The target was a cupin domain-containing protein from Aquitalea.

Target sequence: MTSITHFSKTVTPVEDRPRADRLLQGNPLRHTWTHYETTDQLLSCGVWACGTGAWRIQFADDKHEFFCVIEGLVRLHDEAGGVVEVGAGEAAVIPAGFVGVFEVVAPVKKYFVVCQMPDRSAA

Starting minibinder sequence: QYSDEEMQRFFARAAEENGSFSALSPEIVRLYFAWVAERRNAGPSSGRDRDAFDLHDSLDPPPKV

All structures and binding outcomes described here came from computer models of the target–binder complex, and none was measured.

## Round 1: Q8L

Gln8, in the binder's first helix, lay against target Asp21 and Arg22 and hydrogen-bonded to target Arg56 and the backbone of Arg22 and Leu23. Compared with the starting template, Q8L produced equivalent predicted binding and was not kept. Leucine touched only Asp21, while binder Tyr32 lost its hydrogen bond to target Arg56 and gained contact with Val101. The glutamine's hydrogen bonds apparently contributed little overall.

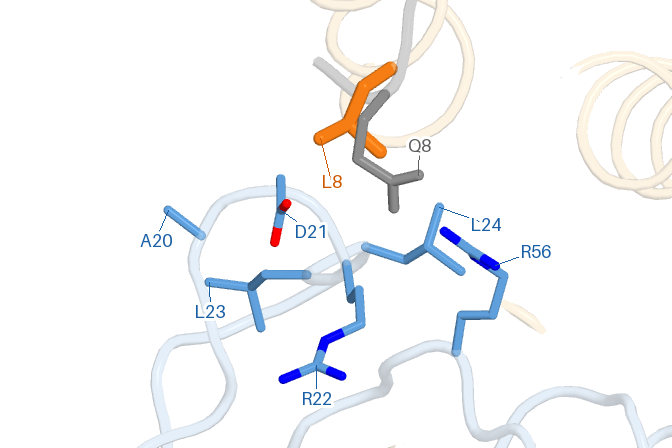
Q8L beside target Asp21, Arg22, Leu23 and Arg56, with the old side chain gray, the new one orange and target residues blue. Throughout, dashed lines are the polar contacts of just the one model drawn; only those that persist from model to model count as bonds in the text.

## Round 2: S22H

Binder Ser22, in a loop, hydrogen-bonded to target Arg75 and Glu103. Put simply, S22H left the modelled binder sticking much as before, and the template stood. Histidine rested against target Arg75, His77 and Val83, so ring packing may have compensated for the lost hydrogen bonds.

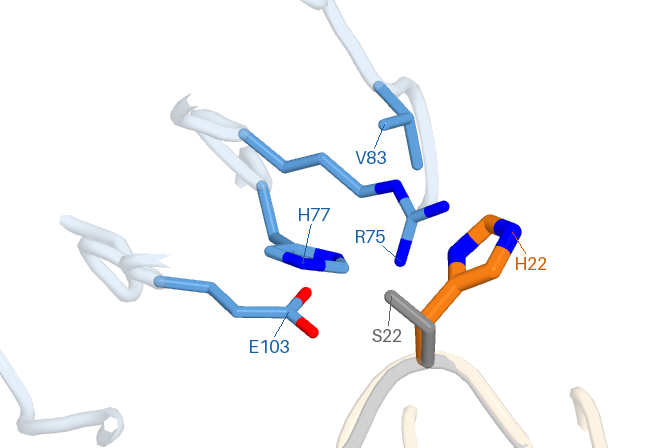
S22H with target Arg75, His77, Val83 and Glu103.

## Round 3: S20R and R40K

Binder Ser20 grazed target Gln25 and Glu103, while Arg40, in the second helix, formed a salt bridge with target Glu79 and touched Val99. With S20R and R40K present, the predicted hold loosened sharply, and both were dropped. The binder could no longer be placed reliably. Arginine may have crowded the loop, or lysine may have reached Glu79 less well, but the two effects could not be separated.

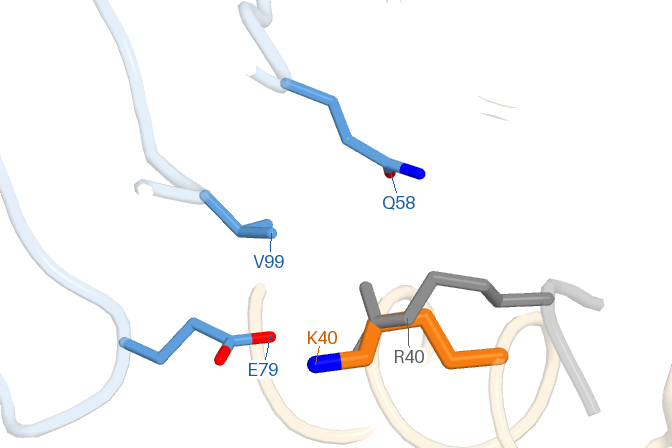
R40K with target Gln58, Glu79 and Val99.

## Round 4: A12V and P61I

Ala12, in the binder's first helix, touched target Leu24, and Pro61, in the terminal loop, had no lasting contact. Together, A12V and P61I were predicted to enhance affinity, and the pair entered the template.

Val12 still met Leu24, and Ile61 stayed clear of the interface. Binder Gln8 lost its side-on contact with target Arg22 and its hydrogen bond to Arg56, and binder Ala52 left target Ala60. Valine plausibly covered the leucine better than alanine had, although neither replacement was tested alone.

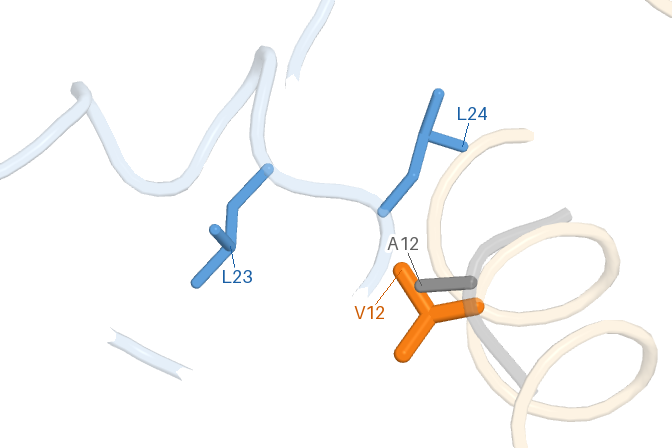
A12V beside target Leu23 and Leu24.

## Round 5: D54N and S58F

In the binder's third helix, Asp54 touched target Phe59 and formed a salt bridge with Lys63, while Ser58 had no regular partner in the template. With D54N and S58F, affinity was expected to decrease, so neither was retained.

The binder moved, neither new residue held on to the target, and binder Leu55 and His56 both left target Trp48. Removing the charge that paired with Lys63 may have been costly, though the bulky phenylalanine could also have displaced the helix.

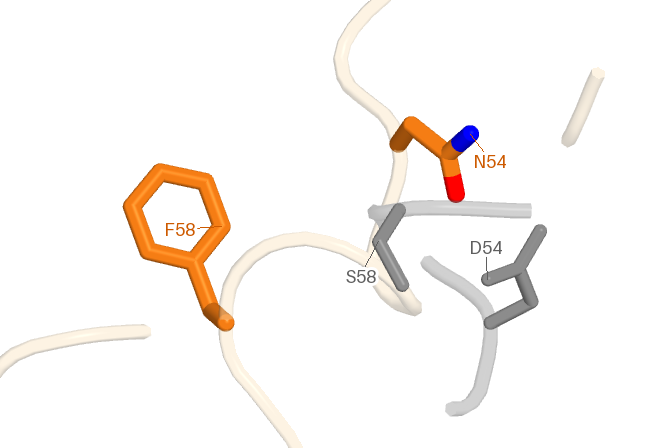
S58F and D54N, with the old binder laid onto the new pose and no target residue near enough to draw.

## Round 6: A15V

Ala15, in the binder's first helix, only brushed target Leu24. The computed consequence of A15V for complex formation was a gain, and it joined the template.

Valine reached both Leu24 and Gln25 of the target. The backbone hydrogen bond to Gln25 passed from binder Phe21 to Gly19, and binder Tyr32 and Arg40 gained contact with target Val101 and Val99, respectively. The two extra methyl groups probably filled space that alanine had left open.

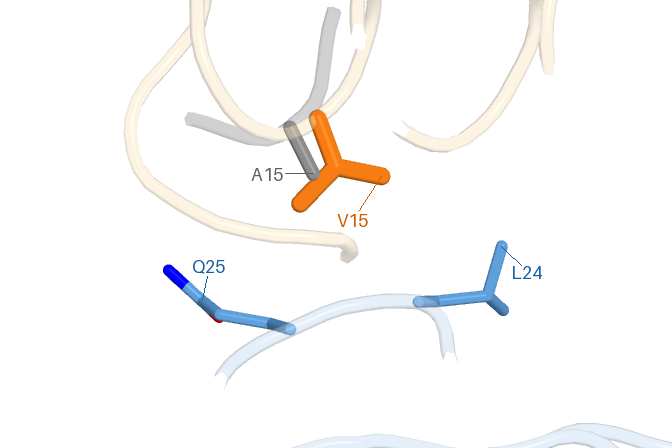
A15V beside target Leu24 and Gln25.

## Round 7: F21L

Phe21, in the binder's loop, sat against target Leu24, His77 and Val101. Relative to the template, F21L produced much looser predicted binding and was set aside. The model found no dependable arrangement for the complex. Since leucine is also hydrophobic, this site probably needed the breadth and flat shape of an aromatic ring.

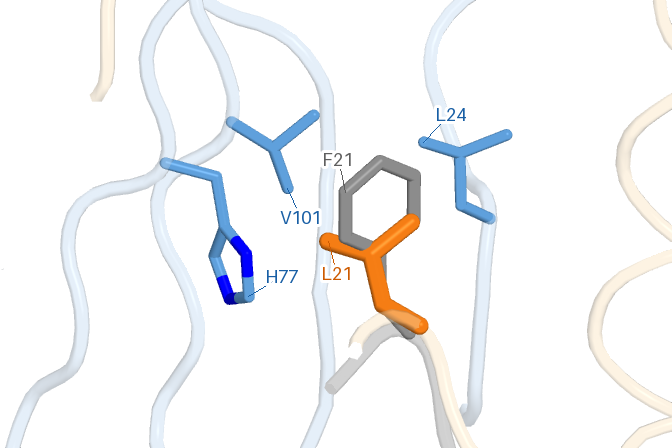
F21L with target Leu24, His77 and Val101.

## Round 8: W35F

Trp35, in the binder's second helix, leaned on target Arg56. In the model, W35F made the binder stick about as well as before, leaving the template unchanged. The smaller ring hardly reached Arg56, and binder Tyr32 lost its hydrogen bond to that arginine. As in round 1, that bond appeared dispensable.

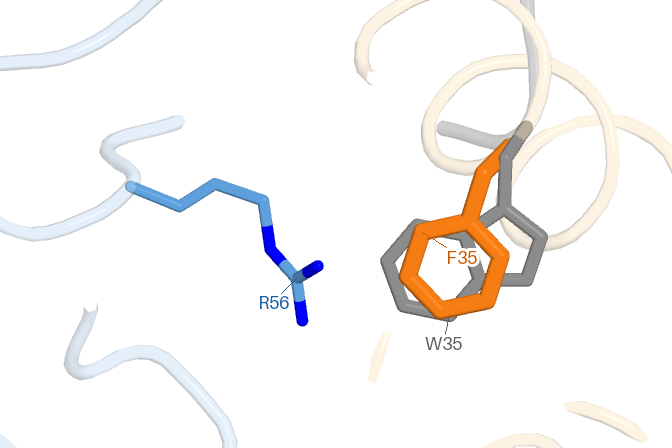
W35F beside target Arg56.

## Round 9: V15N

Binder Val15 lay against target Leu24 and Gln25. Once V15N was present, the predicted hold loosened greatly, and valine stayed. No credible placement of the binder emerged. Asparagine is close to valine in size but polar, and covering its amide against a leucine would probably cost hydrogen bonds to water. That also fit the earlier results, with alanine tolerated and valine preferred.

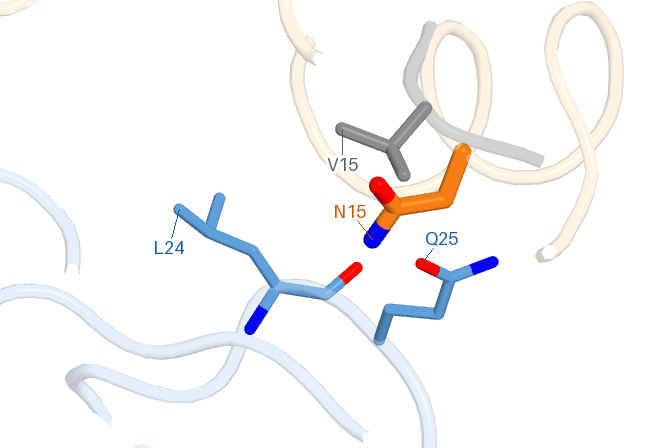
V15N, laid onto the earlier design's pose, beside target Leu24 and Gln25.

## Round 10: H56I

His56, in the binder's third helix, touched target Trp48 and Phe112 and hydrogen-bonded to Glu65 and Lys110. Compared with the template, H56I was predicted to enhance affinity, and it was carried forward.

The binder settled differently, and isoleucine made no consistent contact. Binder Tyr32, Arg40 and Ala52 also lost their respective contacts with target Val101, Val99 and Ala60. The contacts did not explain the improvement.

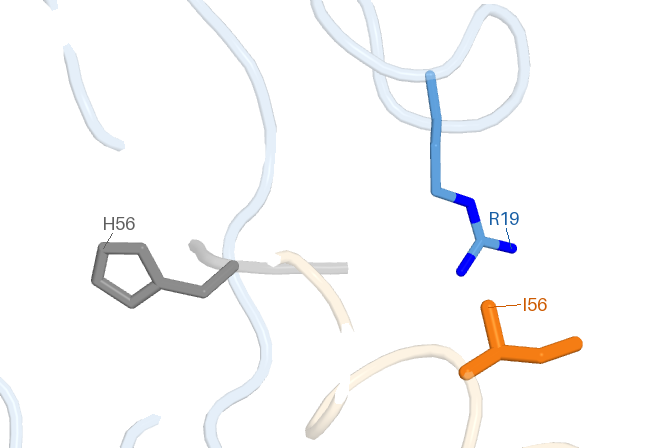
H56I near target Arg19, with the old binder laid onto the new pose.

## Round 11: F53M

By this point Phe53, in the binder's third helix, only skimmed target Arg22 and Gln58. With F53M, affinity was expected to stay put, and the replacement was not adopted. Methionine found no stable partner as the binder repositioned, while binder Val15 regained target Leu24 and Arg40 regained Val99. The phenylalanine ring seemed to have been doing little.

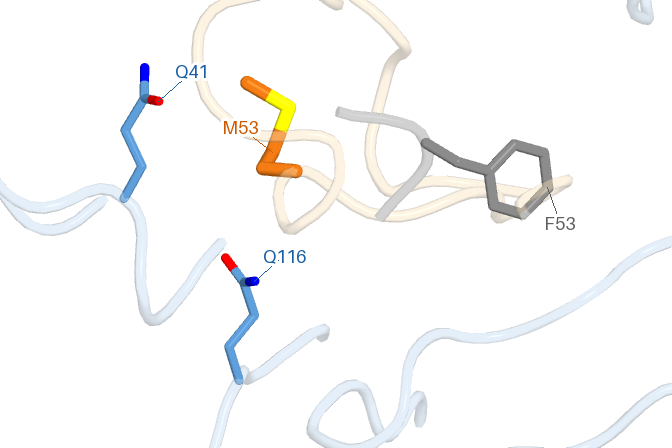
F53M near target Gln41 and Gln116, with the old binder laid onto the new pose.

## Round 12: S22K and F33Y

Binder Ser22 hydrogen-bonded to target Arg75 and Glu103, and Phe33, in the second helix, covered target Asp78, Glu79, Gly100 and Val101. For complex formation, S22K with F33Y meant a large predicted loss, and both were discarded.

The binder shifted. Lysine lay against target Arg75 and His77, bringing like charges together, and tyrosine kept the old ring's contacts except Val101. Because histidine had been tolerated at position 22, charge repulsion was a likelier problem there than the missing hydrogen bonds. The added hydroxyl at position 33 could also have contributed.

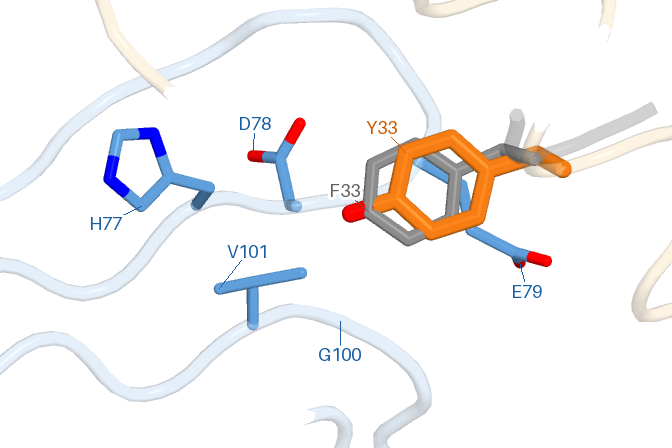
F33Y with target His77, Asp78, Glu79, Gly100 and Val101.

## Round 13: D51N

Asp51, in the binder's third helix, had no persistent contact with the target. D51N produced predicted binding equivalent to the template's and was not kept. Asparagine was similarly unengaged, although the binder moved and its Val12 lost contact with target Leu24. The charge at position 51 apparently mattered little.

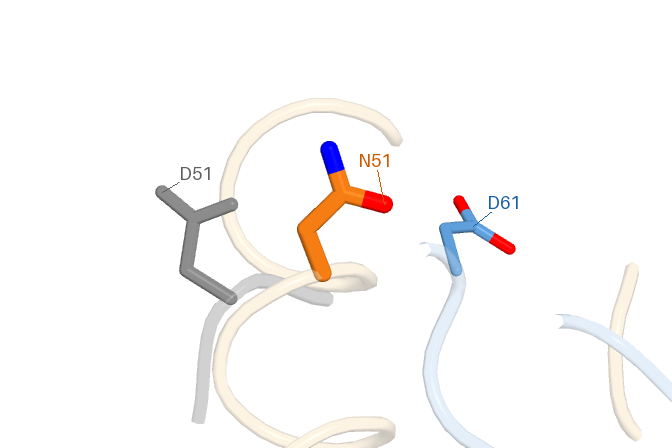
D51N near target Asp61, with the old binder laid onto the new pose.

## Round 14: Y32I

Tyr32, in the binder's second helix, rested on target Leu24 and Arg56 and hydrogen-bonded to the arginine. Put simply, Y32I made the modelled binder stick far less tightly, so tyrosine remained.

Isoleucine did not engage the target, the binder shifted, and its Val36 left Arg56. New contacts from binder Phe11, Phe21 and Arg30 to target Leu24, Gln25 and Ala80, respectively, did not compensate. The hydrogen bond had been lost harmlessly before, so the ring's reach across Leu24 and Arg56 was probably what counted.

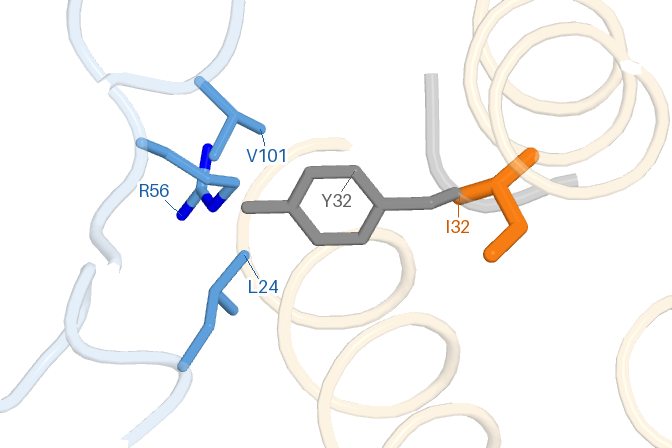
Y32I with target Leu24, Arg56 and Val101.

## Round 15: F21G and D57N

Binder Phe21 touched target Leu24, His77 and Val101, while Asp57 formed a salt bridge with target Arg22 and a backbone hydrogen bond to Lys63. With F21G and D57N in place, the computed hold loosened severely, and the template stood. The complex had no reliable geometry. Given round 7, removing the ring could have been enough, which left the cost of neutralizing Asp57 unknown.

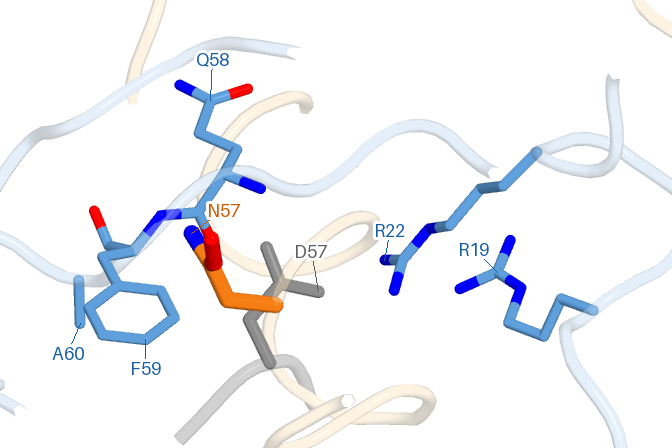
D57N with target Arg19, Arg22, Gln58, Phe59 and Ala60.

## Round 16: F53Q

Binder Phe53 still made only glancing contact with target Arg22 and Gln58. F53Q was predicted to preserve affinity and was not taken up. The binder shifted, and glutamine formed no lasting contact. With methionine and glutamine both tolerated, this position seemed to need neither a ring nor a hydrophobic side chain.

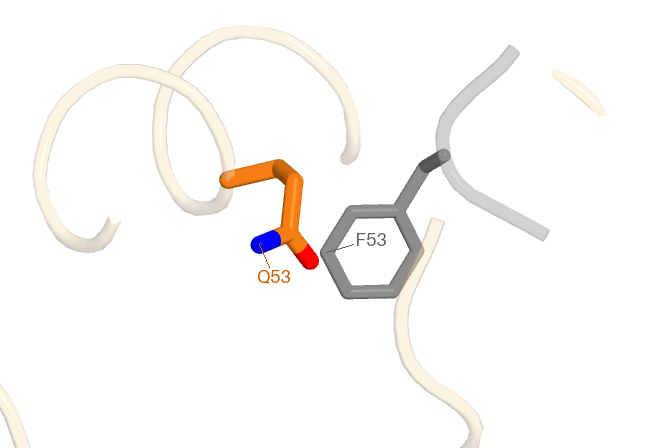
F53Q, with the old binder laid onto the new pose and no target residue near enough to draw.

## Round 17: S20D

Ser20, in the binder's loop, lightly touched target Gln25 and Glu103. With S20D, affinity was expected to decrease steeply, and serine was retained.

Aspartate formed a salt bridge with target Arg75 but also came close to the negatively charged Glu103. The binder moved, bringing its Arg40 against target Gln58. Repulsion may have outweighed the new bridge. Arginine here had also been part of a large predicted loss, so the site may suit a small, neutral residue, though round 3 included a second replacement.

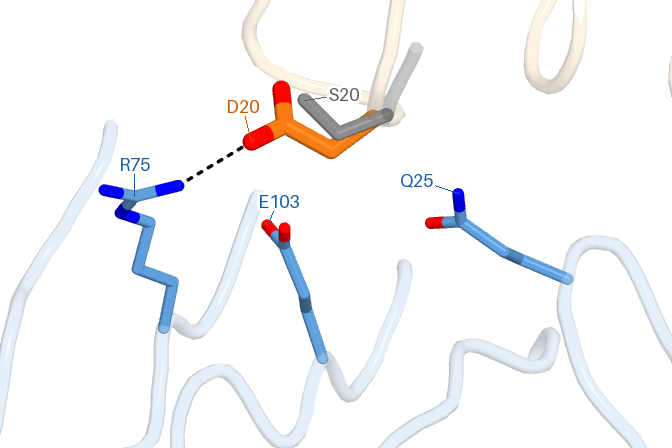
S20D with target Gln25, Arg75 and Glu103.

## Round 18: F11R

Phe11, in the binder's first helix, just reached target Leu24. The predicted consequence of F11R for complex formation was a heavy loss, and it was not kept. The model could not dock the variant with confidence. So light a contact did not explain this, but arginine may have disturbed the binder's own packing or placed a charge too near the hydrophobic patch at Leu24.

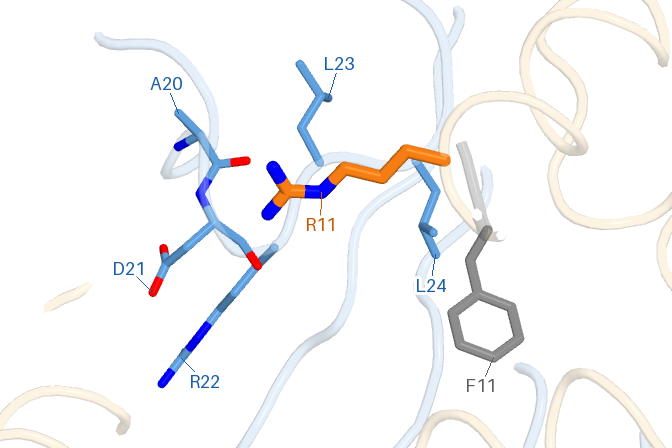
F11R, laid onto the earlier design's pose, near target Ala20, Asp21, Arg22, Leu23 and Leu24.

## The final template

The best design came from round 10 and carried A12V, A15V, H56I and P61I. It was predicted to bind far better than the starting design, with a confidently modelled interface.

Final sequence: QYSDEEMQRFFVRAVEENGSFSALSPEIVRLYFAWVAERRNAGPSSGRDRDAFDLIDSLDIPPKV

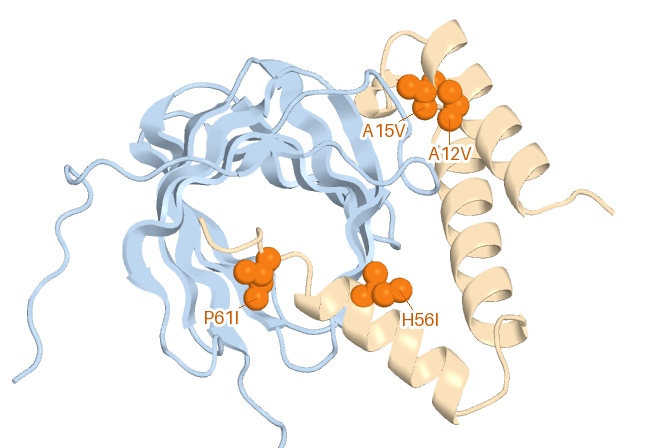
The whole final complex, with the target pale blue, the binder pale orange and the side chains that differ from the start as orange spheres.

## What the predictions favored

The predictions favored nonpolar coverage of target Leu24 and its neighbors. Binder Phe21 spanned Leu24, His77 and Val101, and Tyr32 spanned Leu24 and Arg56, with smaller aliphatic replacements faring badly at both. Valine suited position 15, beside target Gln25, and Val12 met Leu24, although its benefit was inseparable from P61I. Phenylalanine was also preferred to arginine at position 11.

Near target Arg75 and Glu103, the models favored neutral binder residues, with serine at position 20 and serine or histidine at 22. Binder Phe33, over target Asp78, Glu79, Gly100 and Val101, and Asp57, paired with target Arg22, persisted in the final interface, but neither was tested alone. Isoleucine was preferred to histidine at binder position 56 for reasons the contacts left open, while positions 8, 35, 51 and 53 tolerated the replacements tried.

The changes to avoid, according to these predictions, were removing the rings at binder positions 21 and 32, putting polar or charged side chains at 11 or 15, and adding charge beside the target's Arg75 and Glu103, even where it created a salt bridge.